The binder covers a mostly helical surface of a bacterial HPt domain-containing protein, where a patch of leucine and isoleucine side chains lies beside a more polar stretch.

Target sequence: MNELKYDIKKIVEFLGGGIDETIIASLIGIFVSSVNDEFPAFAEAVAADDRSAIHKIGHKLKGSSANLGFEYFRKLCEDLEQHARNDLDFDYKAAFEQLGTEKQSIEEWFDSVKADYGL

The binder is a nanobody, numbered sequentially along its chain.

Starting sequence: QVQLVESGGGLVQAGGSLRLSCAASRRTDSIYYFAWFRQAPGKEREFVAKILTITDLTTYGDSVKGRFTISRDKGKNTVYLQMDSLKPEDTAVYYCAALKDFFSSDEVDDYDYWGQGTQVTVSS

This is the structural model for those sequences.
């Protein structure tokens, strides 16, 4: 596993460059807050096998993570979204657990760097 | 609620240029994306371009990339679409849209606010 998986400079490059890192840190904070707001409902949807809700929430979090280039998080959301959209058998619980692990990785990384940006 | 009003549409000959404007009637502090979509007769609304309000990062649909430019004037709460090298297939009603949540999308159903549209007609 690459220990530089999360790097504000890489996110700046993803967004086209020339952007103050403090602005990017603020956007990451907005992303983390948005994920935290959605995650209880997402967990409930997965536990209930609610395909409509899995599709809807997965779609939103796919788009949120795409803003910042969190590609593994985005891919996990896309897998949940697309299988639920198509009403397919899929290990939704396992994929959601992987998403939760990735969420925690991003949060722990961000917590380790956010003070450098006044957050 | 944000109100969006498009202007600048009209008739133009192929190869010509046109600039569309989208005025927001109120502050746009909670808007993360402005976008342009278009709808040709008998077709579904399709994504044209979007701009992320915080960074001014732009994204374009494949059919307009290199010919169209989206931009903003923050002081006037106005979004523009500069359309160069126009082709007859660019003929459509052009819609301005705004997305208040922080997520990237090219999909019509994700956008929260819409203008009424302005007609662009490109003659041969």
């Amino acid at each position: 596993m690459n220990e530089l998986k999360y790097d504000i400079k890489k996110i700046v490059e993803f967004l086209g460059g020339g952007i103050d890192e403090t602005i990017i840190a603020s956007l990451i904070g907005i992303f983390v807050s948005s994920v935290n707001d959605e995650f209880p409902a997402f967990a409930e949807a997965v536990a209930a096998d609610d395909r409509s809700a899995i599709h809807k929430i997965g779609h939103k979090l796919k788009g949120s993570s795409a803003n910042l280039g969190f590609e593994y998080f985005r891919k996990l959301c896309e897998d949940l979204e697309q299988h639920a959209r198509n009403d397919l058998d899929f290990d939704y619980k396992a994929a959601f657990e992987q998403l939760g692990t990735e969420k925690q990785s991003i949060e722990e990384w961000f917590d380790s760097v956010k003070a450098d940006y006044g957050l | 609620q944000v109100q969006l009003v498009e202007s600048g549409g009209g008739l133009v000959q192929a190869g010509g240029s046109l600039r569309l404007s989208c005025a927001a009637s109120r502050r746009t502090d909670s808007i993360y994306y402005f976008a342009w979509f278009r709808q040709a007769p008998g077709k579904e609304r399709e994504f044209v371009a979007k701009i992320l309000t915080i960074t001014d990062l732009t994204t374009y649909g494949d059919s307009v990339k290199g010919r169209f430019t989206i931009s903003r004037d923050k002081g006037k709460n106005t979004v523009y679409l500069q359309m160069d090298s126009l082709k007859p297939e660019d003929t459509a009603v052009y819609y301005c849209a705004a997305l208040k949540d922080f997520f990237s999308s090219d999909e019509v159903d994700d956008y929260d606010y819409w203008g009424q549209g302005t007609q662009v007609t490109v003659s041969s």

None of these binders has been made or assayed, so all structures and outcomes are predictions.

At the start, the binder's CDR2 loop meets target L15, I19 and L27. Its CDR3 loop follows the polar stretch, where binder D101 forms a salt bridge with target K60, while binder F102 reaches across to the hydrophobic patch. Each round mutates the incumbent, the best design so far.

## Round 1: L57I, F103M, S104D

L57I, F103M and S104D leave the nanobody a much stronger predicted binder. Binder I57 keeps target L15 and adds I19, while M103 holds target K60 and G63 but releases S64. Binder D104 retains serine's backbone hydrogen bonds to target G63 and N67 and now rests against A66 and N67. Binder F102 also gains target F31. A closer fit may explain the gain, though no mutation can be credited alone. All three are kept.

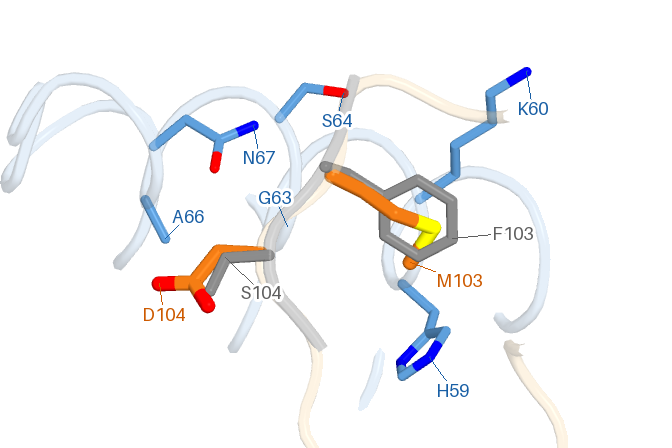
F103M and S104D near target K60, G63, A66 and N67, with old side chains gray, new ones orange and target residues blue. In every panel, a dashed line is a polar contact in that particular model; some don't hold up in repeat predictions, and the text doesn't count them.

## Round 2: S30G, D104S

As a variant of the incumbent, the S30G and D104S design is predicted to bind far more weakly. Binder position 30 makes no lasting contact either way. The pose shifts, and S104 trades the hydrogen bonds to target G63 and N67 for one to S64. Binder M103 gains contacts, but the salt bridge to target K60 breaks. These polar losses probably outweigh the new packing, and the incumbent stays.

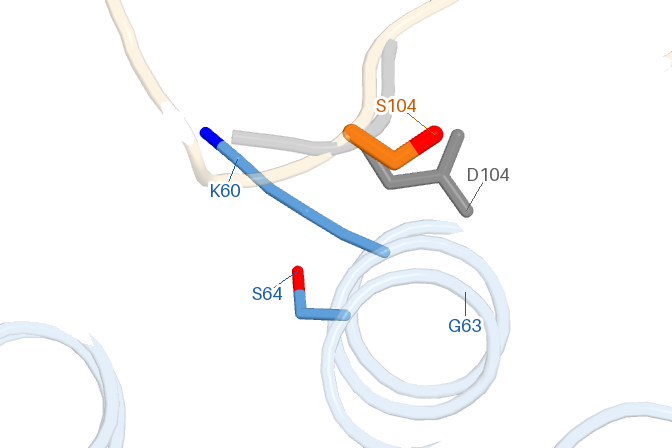
D104S near target K60, G63 and S64, with the old binder laid onto the new pose.

## Round 3: Y32G, D110L

What Y32G and D110L do is sharply reduce predicted binding. In the incumbent, binder Y32 lies against target I30 and D110 hydrogen-bonds to target H59. Glycine removes the ring, and leucine's side chain cannot make that bond. The variant cannot be placed reliably on the target, so this explanation is tentative. Both are discarded.

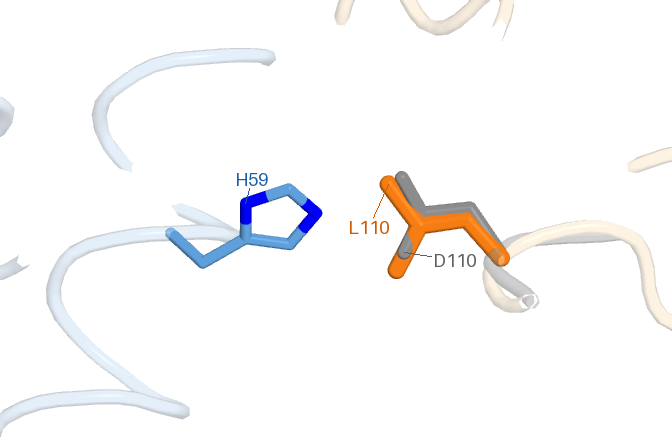
D110L beside target H59, with the variant laid onto the incumbent's pose.

## Round 4: L52F, T55V

With L52F and T55V in place, the binder is predicted to outbind the incumbent. Binder F52 reaches target L27, where leucine had no steady partner. V55 settles on target I19, whereas threonine only grazed I19, I23 and L27. Binder F102 meanwhile exchanges packing on target L27 for S64. A larger ring and a methyl in place of a hydroxyl plausibly suit this nonpolar patch, and both carry forward.

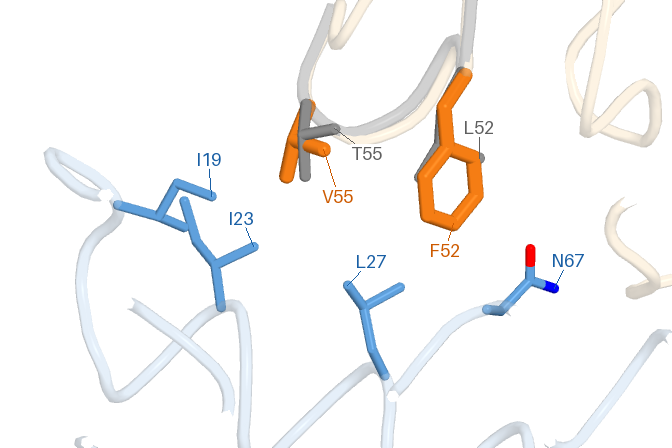
L52F and T55V with target I19, I23, L27 and N67.

## Round 5: K100T, D112N

According to the model, K100T and D112N likely enhance binding. Neither binder position steadily touches the target before or after, so direct contacts do not explain the result. Elsewhere, binder F52 gains target N67 and F102 regains target L27, perhaps because removing the charges lets CDR3 settle differently. This variant becomes the incumbent.

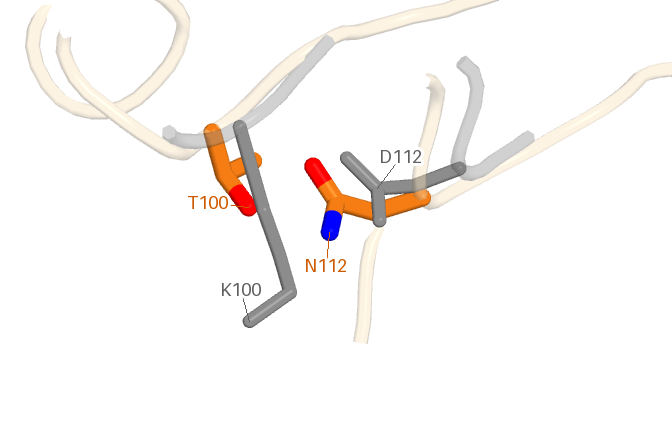
K100T and D112N, with no target residue near enough to draw.

## Round 6: F102Y, D104N

F102Y and D104N leave a far weaker binder in the prediction. Binder Y102 keeps target L27, I30 and F31 but loses S64 and N67. N104 merely touches target G63, without the backbone hydrogen bonds, and binder Y32 leaves target I30. Even these conservative changes seem to unseat CDR3 from the polar stretch, and neither is kept.

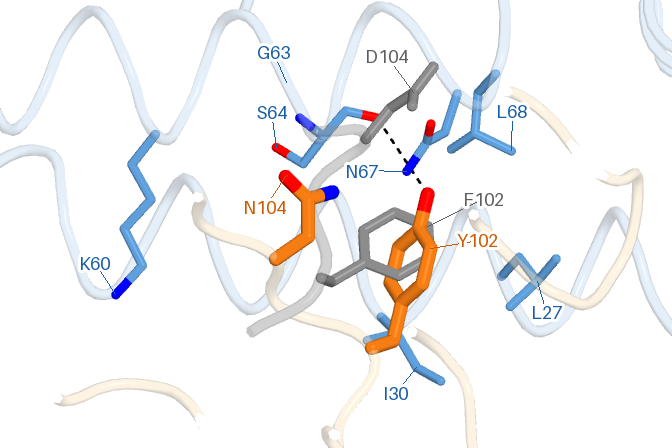
F102Y and D104N among target L27, I30, G63, S64 and N67.

## Round 7: F102I, D104L

Compared with the incumbent, the F102I and D104L variant is a much weaker modelled binder. Binder I102 keeps the backbone bond to target S64 but packs only against I30, which binder Y32 no longer touches. L104 stays bonded to target G63 but loses N67. Isoleucine probably cannot span the surface that the ring covers. The incumbent stands.

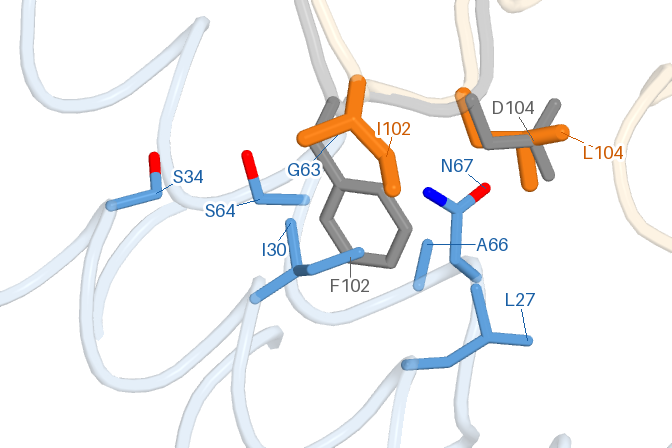
F102I and D104L with target I30, G63, S64, A66 and N67.

## Round 8: F52L, D104W

The computed effect of F52L and D104W is to reduce binding. Binder L52 gives up target L27 and N67. W104 preserves the backbone hydrogen bonds and the contact with target A66, but no longer packs against N67. Gains elsewhere, including binder I57 on target I19, apparently fail to compensate. Both mutations are dropped.

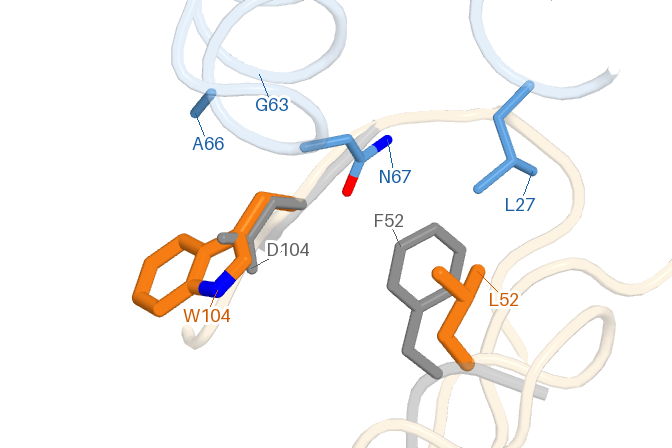
F52L and D104W near target L27, G63, A66 and N67.

## Round 9: F102E, D104E

By the model's account, F102E and D104E likely diminish binding greatly. No dependable pose emerges, so new contacts are unknown. Glutamate at binder position 102 would bring a charge to where phenylalanine meets target L27, I30 and F31, and burying it is probably costly. The incumbent is unchanged.

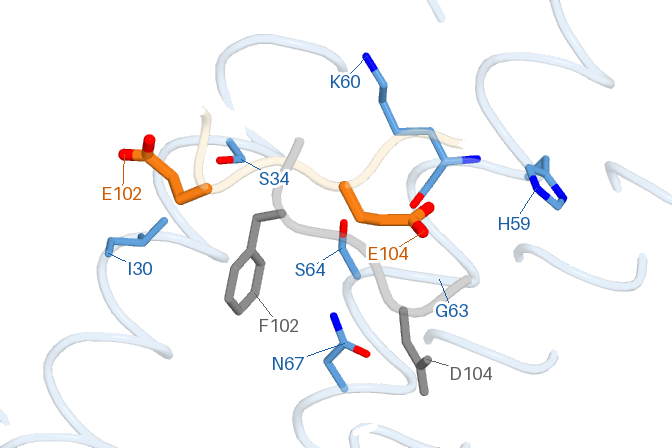
F102E and D104E with target I30, K60, G63, S64 and N67.

## Round 10: F52M, M103F, D104S

F52M, M103F and D104S leave predicted binding much weaker. Binder M52 keeps target L27 but loses N67, and F103 takes over packing against target S64 from binder F102. S104 retains the backbone bonds without packing on target A66 or N67. Those bonds alone therefore seem insufficient, although the modest contact changes only partly explain so large a drop. None is retained.

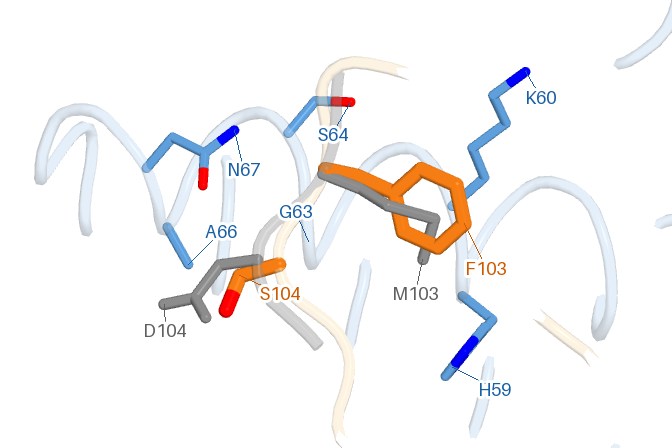
M103F and D104S along target K60, G63, S64, A66 and N67.

## Round 11: I54V, V55A

As a variant of the incumbent, the I54V and V55A design is expected to bind more weakly. Binder position 54 still meets target L27, and position 55 still meets target I19. The partners are unchanged, but the shorter side chains presumably bury less hydrophobic surface. The longer ones stay.

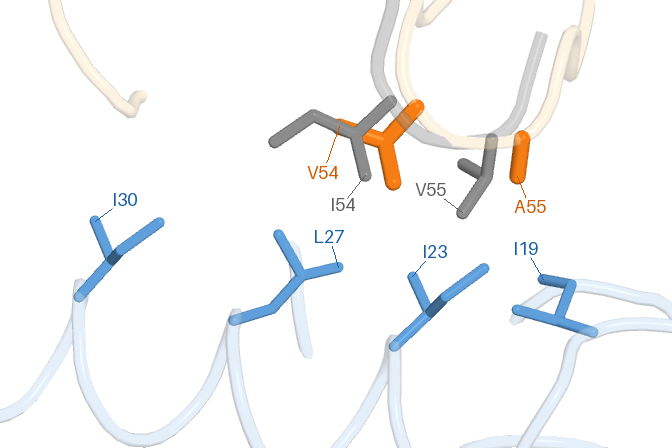
I54V and V55A facing target I19, I23, L27 and I30.

## Round 12: Y33F, D104Y

With Y33F and D104Y in place, the binder falls far below the incumbent in predicted binding. Binder F33 touches target N67 but lacks the hydroxyl that hydrogen-bonded to it, while Y104 reproduces aspartate's contacts. The lost bond is the visible suspect, though added bulk at 104 may contribute. Neither carries forward.

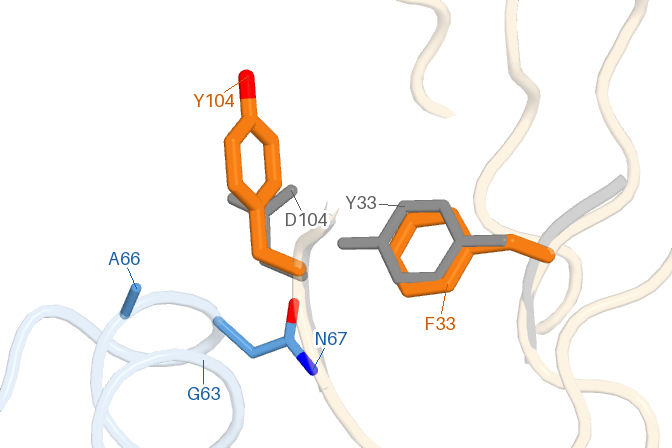
Y33F and D104Y beside target G63, A66 and N67.

## Round 13: Y33I, V55Y, D110G

What Y33I, V55Y and D110G do is greatly reduce modelled binding. They remove the side chains that hydrogen-bond to target N67 and H59, and put a large ring where valine meets target I19. With no trustworthy pose, these possible causes remain conjecture. The incumbent holds.

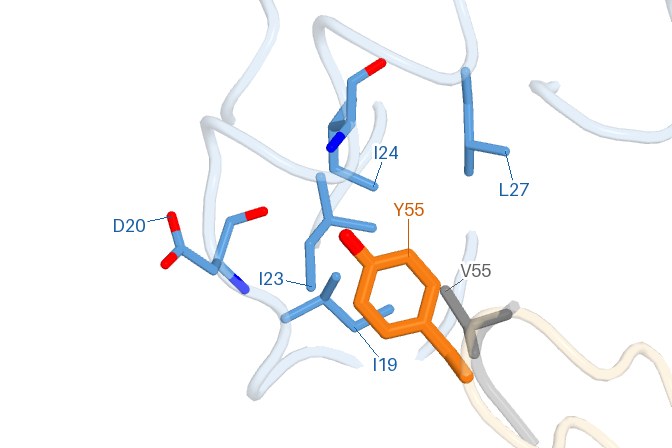
V55Y near target I19, I23 and L27, with the variant laid onto the incumbent's pose.

## Round 14: Y33W, F102L

The model suggests that Y33W and F102L severely weaken binding. Binder W33 touches target N67 without tyrosine's hydrogen bond, and L102 retains only target F31. Binder D104 also loses target A66 and swaps its backbone bond to N67 for a side-chain one. Leucine, like isoleucine, seems unable to replace the ring's reach. Both are set aside.

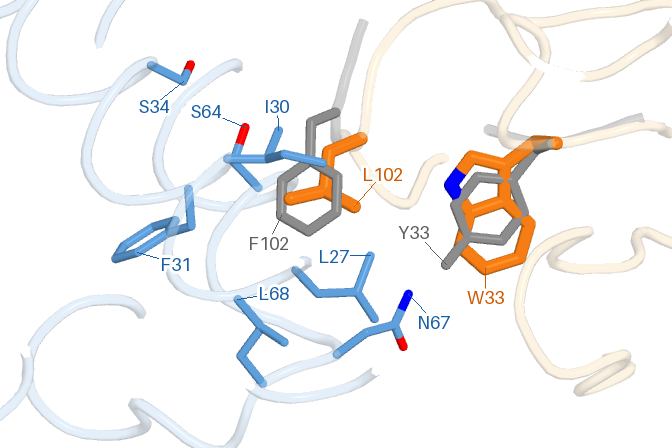
Y33W and F102L among target L27, I30, F31, S64 and N67.

## Round 15: Y32K, D110E

Y32K and D110E leave the nanobody a far weaker predicted binder, with no reliable pose. Lysine may be a poor substitute for the ring against target I30. Glutamate keeps aspartate's charge but may be too long for the bond to target H59. As in round 3, the two positions change together, so their effects cannot be separated. Neither is adopted.

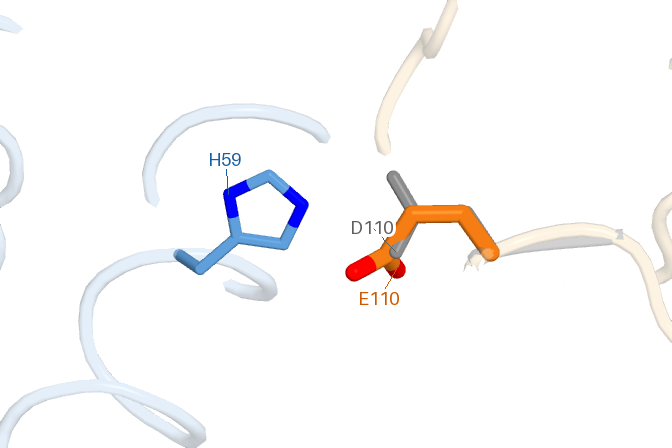
D110E beside target H59, with the variant laid onto the incumbent's pose.

## What the target wants

The best design is the incumbent from round 5, predicted to bind far better than the start. It carries L52F, T55V, L57I, K100T, F103M, S104D and D112N.

Final sequence: QVQLVESGGGLVQAGGSLRLSCAASRRTDSIYYFAWFRQAPGKEREFVAKIFTIVDITTYGDSVKGRFTISRDKGKNTVYLQMDSLKPEDTAVYYCAALTDFMDSDEVDDYNYWGQGTQVTVSS

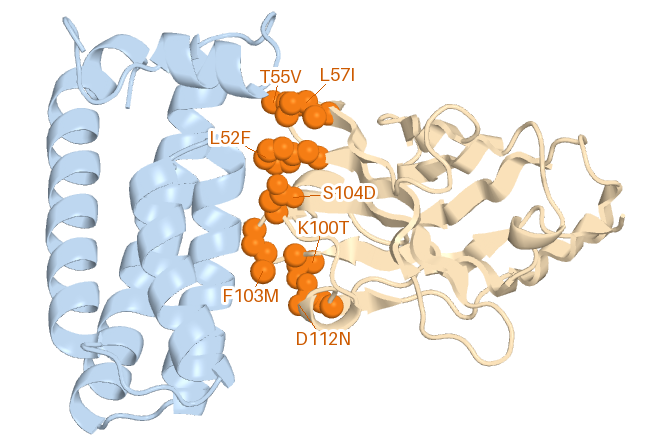
The final complex, with the target pale blue, the binder pale orange and side chains that differ from the start as orange spheres.

The predictions favor nonpolar cover for target L15, I19, L27 and I30, supplied by aromatic rings at binder positions 32 and 52 and branched side chains at 54, 55 and 57. They favor phenylalanine at binder position 102, where it links that patch to target S64 and N67.

Along the polar stretch, they favor binder Y33 bonded to target N67, D101 paired with target K60, and D110 bonded to target H59. Binder M103 lies over target K60 and G63, while D104 combines backbone bonds with packing on target A66 and N67. Away from the contacts, neutral residues at binder positions 100 and 112 are preferred as a pair.

Because mutations always come in groups, these preferences are inferences. Within that limit, the predictions argue against replacing binder F102 or D104, shrinking the CDR2 side chains, or giving up the hydrogen bonds of binder Y33 and D110.